Mutating a minibinder against a Flavobacterium redoxin family protein

Target, a redoxin family protein from Flavobacterium: MKKRILLTGINILCVITLFTNCKNDISKPNIVKITPEKYLNIKNKINKKTIIHFWFSYCSPCIKDFPELLKISKENNIDIINISSDKSDSKMQDNLEKVMSKLNVKDCYIIDYDNLYPNGTKYMDILGDFAKKIKLKEYTNPYYILIDESGKTIIATEEIEKLKKEIK

Starting minibinder: SKSAEKLIKSLKRFIHQAMAEMQREPNKKRRRELRRMIIFLLQMLIYYEDKIENSDDDDDDDDADDVIEIILEAADELQEFLDSN

The two are predicted to dock like this:
Amino acid sequence: MKKRILLTGINILCVITLFTNCKNDISKPNIVKITPEKYLNIKNKINKKTIIHFWFSYCSPCIKDFPELLKISKENNIDIINISSDKSDSKMQDNLEKVMSKLNVKDCYIIDYDNLYPNGTKYMDILGDFAKKIKLKEYTNPYYILIDESGKTIIATEEIEKLKKEIK
Amino acid sequence: SKSAEKLIKSLKRFIHQAMAEMQREPNKKRRRELRRMIIFLLQMLIYYEDKIENSDDDDDDDDADDVIEIILEAADELQEFLDSN
Repeated sequence: MKKRILLTGINILCVITLFTNCKNDISKPNIVKITPEKYLNIKNKINKKTIIHFWFSYCSPCIKDFPELLKISKENNIDIINISSDKSDSKMQDNLEKVMSKLNVKDCYIIDYDNLYPNGTKYMDILGDFAKKIKLKEYTNPYYILIDESGKTIIATEEIEKLKKEIK
Repeated sequence: SKSAEKLIKSLKRFIHQAMAEMQREPNKKRRRELRRMIIFLLQMLIYYEDKIENSDDDDDDDDADDVIEIILEAADELQEFLDSN
């Protein structure tokens, strides 16, 4: 009697779980909010060759160069950490999702706009403060920081051609 | 869209004025912030120009309206920064 009850309960839970997992399997770009502190923690823990990539979804040169960046990553076994300056929870984030889908980019961080700053703080002030707190002298787009397996910065550049030369 | 062309010209004049203010800015940190804001606005404007010149689709027109709202807000923020000395 105890075994029959358990089998019935397990079957019901499996069906519910399968339907939930099917919704979660719908292909949608993964966008995660990032603070300056989270950025510094991620950067300090890098232990394999990585490109930190700053961009936003309205940056035409960023979009143009993204396929070549993806090719560089694949051919050289280099990880990419994408960080978007699109305004979170806005029409800019909606466009970020659209552009990521078109480019087949699965993962991107977005600057944490709402949780760090008082209501009414200007978007451009948030970008300036983020750049200051992560010690980026200029927050440009596109921008590439190549970091080696020891966590050492090899190059920081606006130019994908300089990034390419440094890799090969 | 004649009104879009007038708006683009007005924004380009504003950007040129802001660039002149940046070049005259003696404070290095403030000049760097001006440069960042100006470049963002310029990149948004280039995107907007491309959207309206290469689009015949009504859905693209709605996206262009969203872009112009972002541009105008950024322009207002830049003007406030210029005024804030």

All structures and effects on binding described here were predicted by computation, not measured.

The first mutant combined Phe40→Val and Tyr47→Met in the binder's second helix. In the starting design, the initial reference, Phe40 lay against target Phe56, Met92, Tyr123 and Met124, and Tyr47 against target Tyr58. Predicted affinity decreased sharply, and the mutant could not be placed reliably on the target. Losing both rings probably removed too much packing surface, though their effects could not be separated.

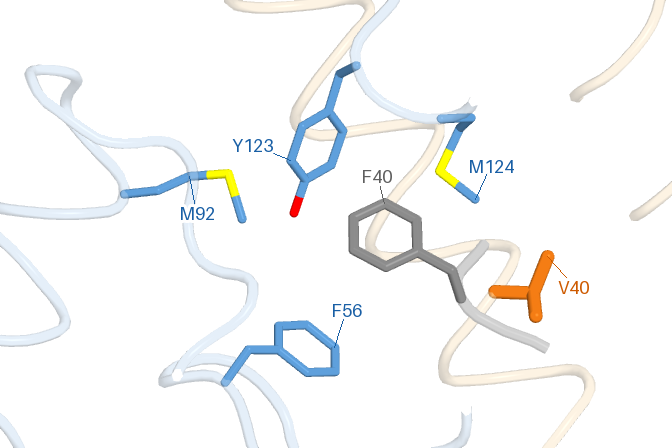
Phe40→Val near target Phe56, Met92, Tyr123 and Met124, with the old side chain gray, the new one orange and target residues blue. Here and below, any dashes link polar atoms that lie close in one sampled model; the description keeps to bonds found in a majority of the models.

Asp66→Lys and Val67→Trp changed the binder's third helix, where Asp66 formed a salt bridge with target Lys91 and Val67 touched target Tyr58. The result was a large decrease in predicted affinity, with no dependable binding mode. A lysine facing the target's lysine would turn attraction into repulsion, and tryptophan may have been too bulky; either could have been responsible.

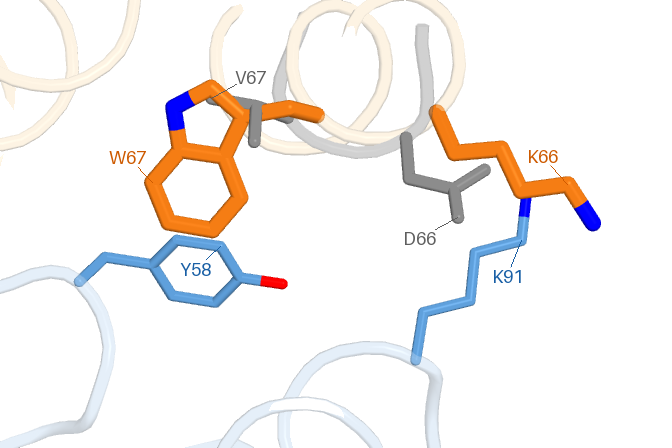
Val67→Trp and Asp66→Lys, laid onto the reference pose, with target Tyr58 and Lys91.

Tyr47→Arg, on its own, replaced the binder ring that rested on target Tyr58. Predicted affinity fell steeply, and the modelled complex was too uncertain to interpret. This single mutation showed that position 47 was sensitive, perhaps because a flexible, charged chain cannot reproduce the packing of one aromatic ring on another.

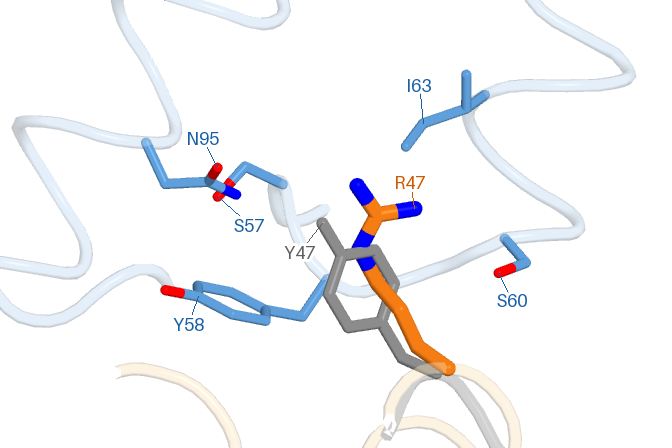
Tyr47→Arg with target Ser57, Tyr58, Ser60, Ile63 and Asn95.

Lys2→Glu, in the binder's first helix, was paired with Ile46→Asp in the second. Neither original residue had a lasting contact with the target. Predicted affinity increased, and this mutant became the reference. Glu2 stayed off the interface, Asp46 only grazed target Ser60, and binder Arg36 lost its contact with target Leu127. These contacts did not explain the gain, although a more negative binder might suit the lysine-rich target.

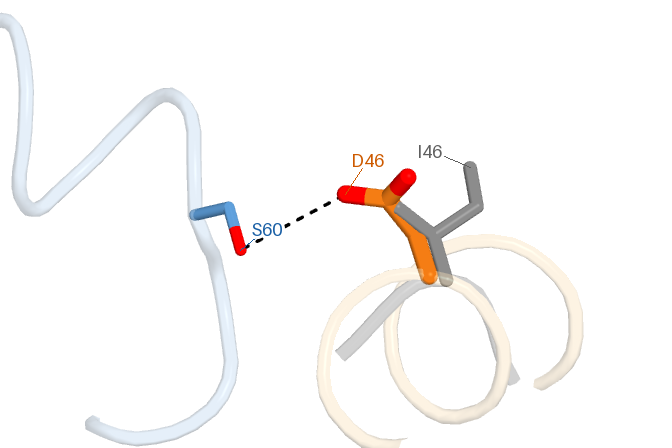
Ile46→Asp beside target Ser60.

Met37→Tyr altered a second-helix residue that leaned on target Met124. The mutation raised predicted affinity and was carried into the reference. Tyr37 kept that contact, and its binder neighbor Arg36 now packed against target Met124 and Gly128, while binder Glu77 no longer packed against that methionine. A broad, rigid ring plausibly covered the target's methionine better than a flexible chain had.

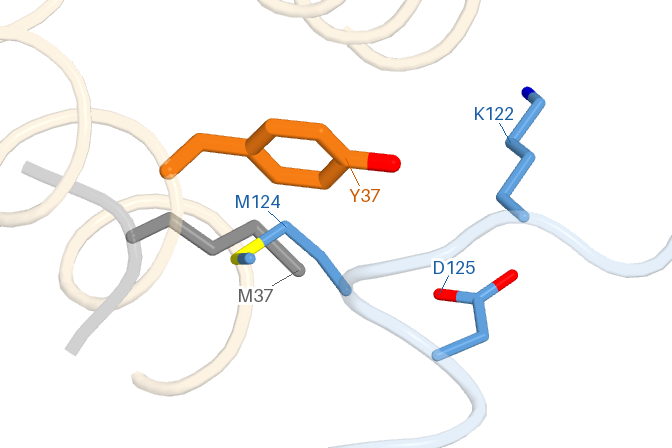
Met37→Tyr with target Lys122, Met124 and Asp125.

The next mutant carried Gln43→Asn, Asp50→Glu and Asp62→Glu. In the binder's second helix, Gln43 touched target Phe56 and hydrogen-bonded to the backbone of target Asn141, while Asp50 brushed target Ser60; Asp62, in the third helix, had no regular partner. Predicted affinity was essentially unchanged, so the reference stood. Asn43 retained the old interactions and added target Cys59 and Pro61, and the longer Glu50 hydrogen-bonded to target Ser60 and formed a salt bridge with target Lys64. Binder Arg36 lost its packing, which may have offset these gains.

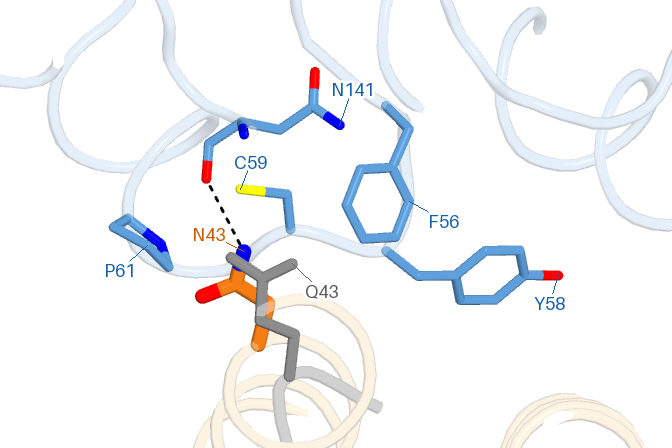
Gln43→Asn with target Phe56, Tyr58, Cys59, Pro61 and Asn141.

Arg36→Phe replaced the second-helix arginine lying along target Met124 and Gly128. A large drop in predicted affinity followed. Phe36 still found partners in target Met124, Leu127 and Tyr139, so the contacts offered no clear explanation. The site may have preferred a flexible side chain whose charged tip could stay in water.

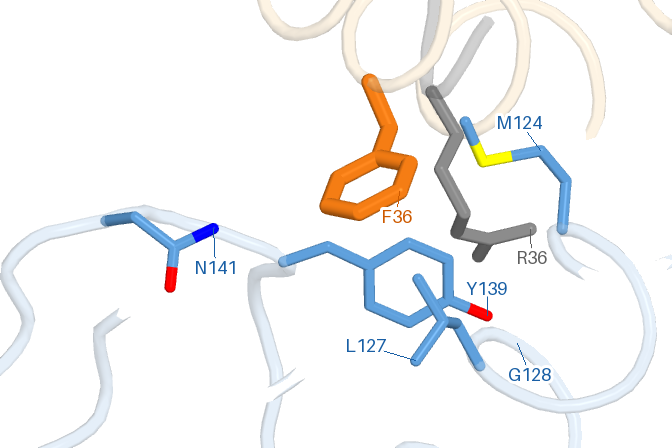
Arg36→Phe with target Met124, Leu127, Gly128, Tyr139 and Asn141.

Tyr37→Gln, Phe40→Trp and Glu77→Arg came together. Binder Tyr37 covered target Met124, Phe40 sat among target Phe56, Met92, Tyr123 and Met124, and third-helix Glu77 touched target Lys122. Predicted affinity decreased greatly, and no credible complex emerged. Tryptophan may have overfilled its site, glutamine gave up a ring, and arginine brought positive charge toward the target's lysine, but no single cause could be assigned.

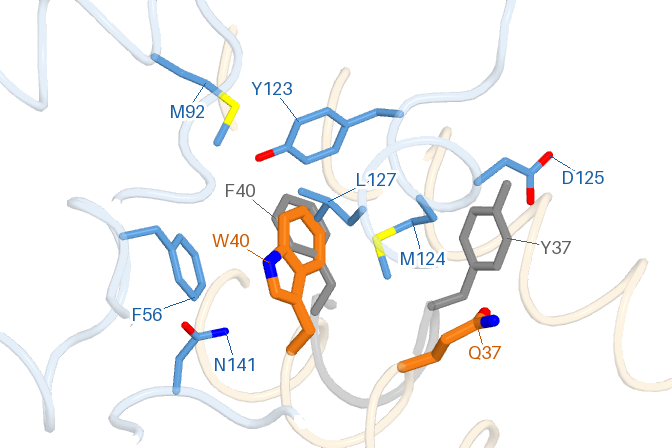
Phe40→Trp and Tyr37→Gln with target Phe56, Met92, Tyr123, Met124, Asp125, Leu127 and Asn141.

Another mutant combined Asp50→Leu with Asp60→Glu and Asp63→Glu in the binder's third helix. Asp50 skimmed target Ser60, Asp60 had no consistent contact, and Asp63 formed a salt bridge with target Lys98. Predicted affinity hardly moved, and the mutations were not kept. Leu50 was as marginal as the aspartate, Glu60 remained unengaged, and Glu63 preserved the salt bridge, suggesting that charge mattered more than length at position 63.

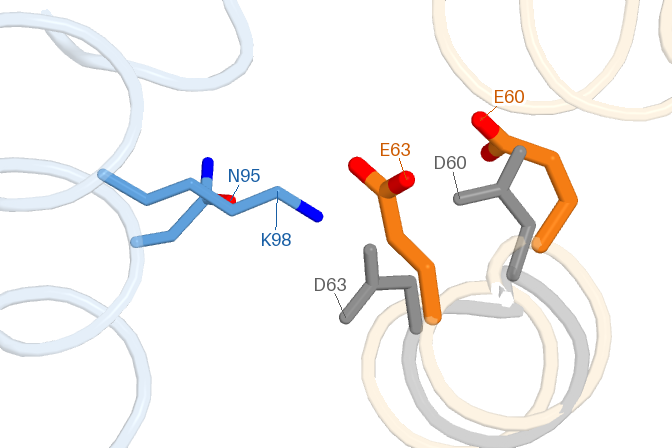
Asp63→Glu and Asp60→Glu with target Asn95 and Lys98.

Gln43→Asn was then tested alone, shortening the binder side chain that met target Phe56 and the backbone of target Asn141. Predicted affinity stayed about level, leaving the reference in place. Asn43 again added target Cys59 and Pro61, and binder Arg35 gained a salt bridge with target Glu158. However, binder Phe40 lost target Met92 and binder Arg36 lost target Gly128, so the interface seemed to have traded contacts without net benefit.

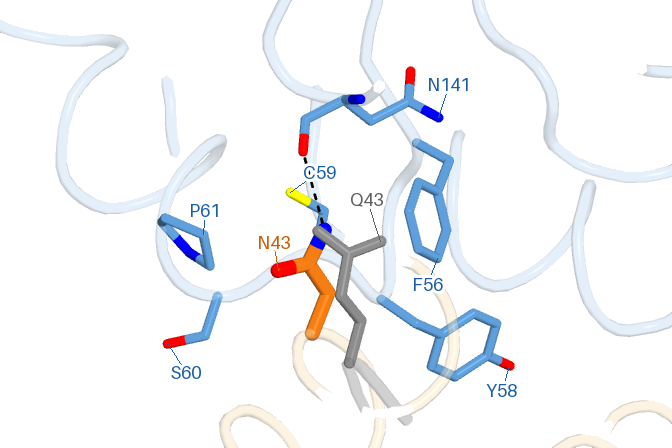
Gln43→Asn with target Phe56, Tyr58, Cys59, Ser60, Pro61 and Asn141.

Phe40→Gln was combined with Gln43→Asn and Asp50→Glu. The binder's Phe40 occupied the patch formed by target Phe56, Met92, Tyr123 and Met124, Gln43 contacted target Phe56 and Asn141, and Asp50 just reached target Ser60. Predicted affinity increased, and all three mutations entered the reference.

Gln40 still lay against target Phe56 and Met124 but also hydrogen-bonded to target Tyr123 and Asn141. Asn43 made its earlier contacts plus a backbone-to-backbone hydrogen bond with target Ser60, Glu50 engaged target Ser60 and Lys64, and binder Tyr47 gained target Ile63. Because Asn43 and Glu50 had been neutral alongside Asp62→Glu, Gln40 was the likeliest contributor, though it was never tested alone. Its amide apparently satisfied polar groups that a phenyl ring could not.

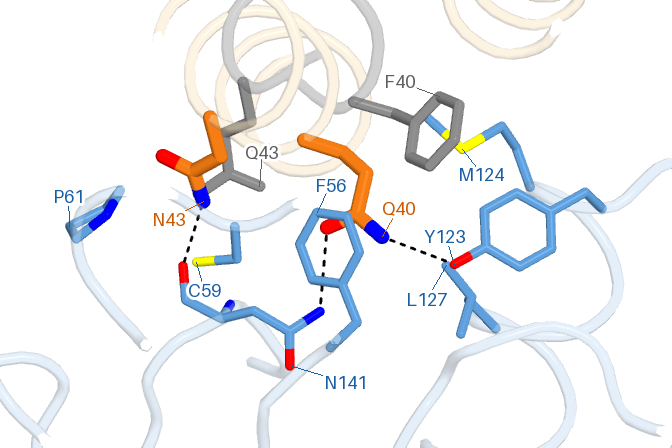
Phe40→Gln and Gln43→Asn with target Phe56, Cys59, Pro61, Tyr123, Met124, Leu127 and Asn141.

Tyr37→Leu and Gln40→Arg followed. In this reference, binder Tyr37 both covered target Met124 and hydrogen-bonded to target Asp125, while Gln40 bonded to target Tyr123 and Asn141. The pair lowered predicted affinity substantially. Leu37 kept only the packing. Arg40 touched target Phe56, Tyr123, Met124 and Leu127 and hydrogen-bonded to target Ser85 and Tyr123, but no longer to Asn141, and binder Asn43 lost target Phe56. Burying a charge in largely nonpolar surroundings may have been costly, as may losing the tyrosine's hydroxyl.

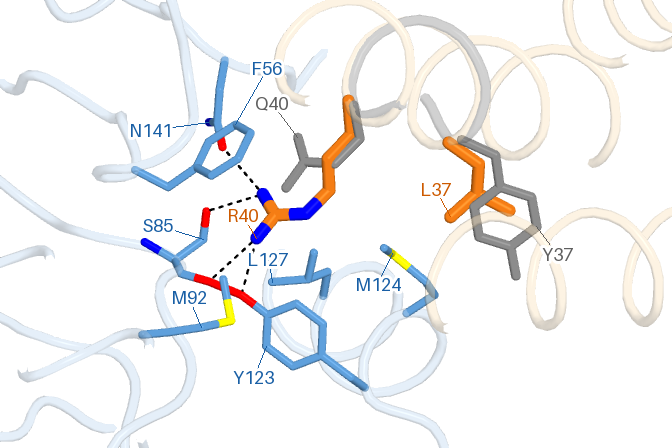
Gln40→Arg and Tyr37→Leu with target Phe56, Ser85, Met92, Tyr123, Met124, Leu127 and Asn141.

Tyr37→Thr and Val67→Tyr changed the binder residues facing target Met124 and Asp125 and target Tyr58, respectively. Predicted affinity decreased, and the reference was retained. Both new side chains kept their packing partners, and binder Arg36 gained a hydrogen bond to the backbone of target Lys137, but Thr37 did not bond to target Asp125. Threonine was probably too short, although the added bulk at position 67 could also have contributed.

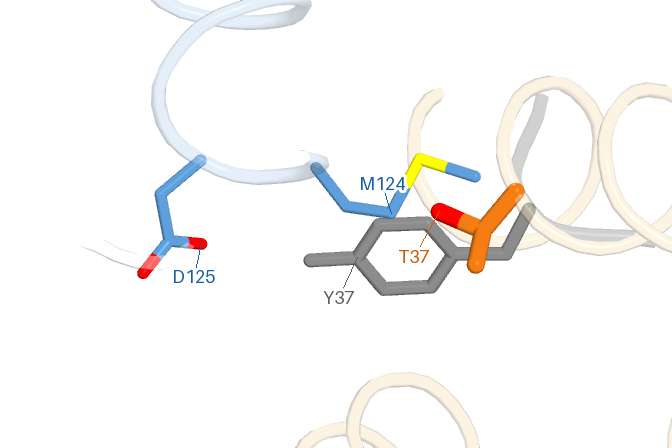
Tyr37→Thr with target Met124 and Asp125.

Arg35→His, Tyr47→Glu and Val67→Ala were made at once. Binder Arg35 paired with target Glu158, Tyr47 lay against target Tyr58 and Ile63 and hydrogen-bonded to target Asn95, and Val67 also touched target Tyr58. Predicted affinity dropped heavily, with no trustworthy arrangement of the chains. The mutant probably weakened a salt bridge while stripping cover from the target's Tyr58. The outcome matched the other replacements of binder Tyr47, without isolating that position.

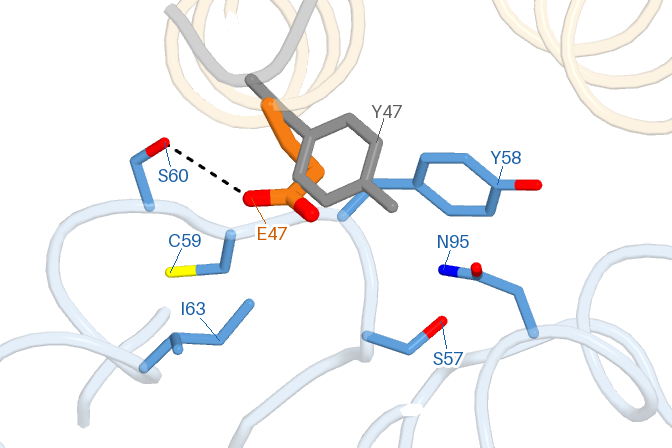
Tyr47→Glu with target Ser57, Tyr58, Cys59, Ser60, Ile63 and Asn95.

Met44→Trp enlarged a second-helix residue in contact with target Phe56. The decrease in predicted affinity was large. Trp44 touched target Phe56, Tyr58, Tyr123 and Met124, but its binder neighbors suffered: Gln40 lost its hydrogen bond to target Tyr123, Asn43 lost target Pro61, and Glu50 lost its salt bridge with target Lys64. The bulky ring seemed to have pushed the helix out of position, gaining local packing at the expense of the wider fit.

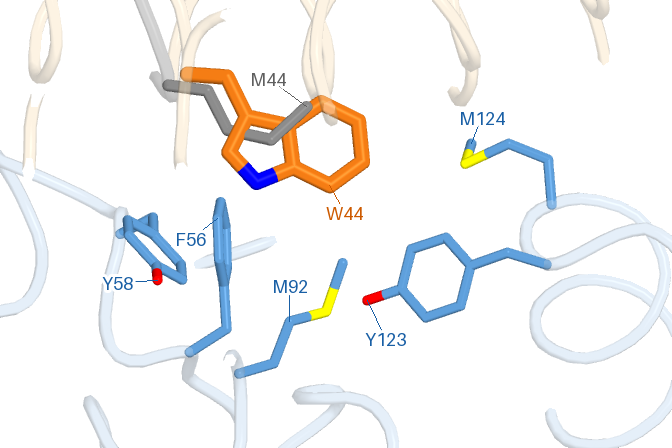
Met44→Trp with target Phe56, Tyr58, Met92, Tyr123 and Met124.

The best design overall carried Lys2→Glu, Met37→Tyr, Phe40→Gln, Gln43→Asn, Ile46→Asp and Asp50→Glu. Its interface was modelled with confidence, and its predicted affinity was far higher than at the start.

Final minibinder: SESAEKLIKSLKRFIHQAMAEMQREPNKKRRRELRRYIIQLLNMLDYYEEKIENSDDDDDDDDADDVIEIILEAADELQEFLDSN

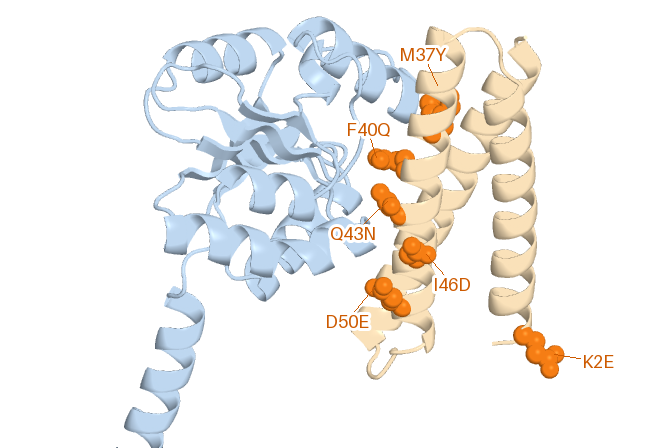
The final complex, with the target pale blue, the binder pale orange and side chains that differ from the start shown as orange spheres.

For this target, the predictions favored an interface carried by the binder's second helix. They favored tyrosine at 37 for target Met124 and Asp125, a neutral amide at 40 for target Tyr123 and Asn141, methionine over tryptophan at 44 against target Phe56, and tyrosine at 47 for target Tyr58, Ile63 and Asn95. Asn43 and Glu50 supported this arrangement without a demonstrated benefit of their own, and third-helix Val67 and Ile70 completed the packing on target Tyr58.

Around that core, the predictions favored complementary charges: acidic binder residues at 50, 63, 66 and 80 faced target Lys64, Lys98, Lys91 and Lys122, and binder Arg35 faced target Glu158. The clearest mutations to avoid were Arg36→Phe, Met44→Trp and Tyr47→Arg, each of which sharply reduced predicted affinity alone. Combined mutants also argued, less firmly, against valine, tryptophan or arginine at 40, large rings at 67, and positive charges at 66 or 77, opposite the target's lysines.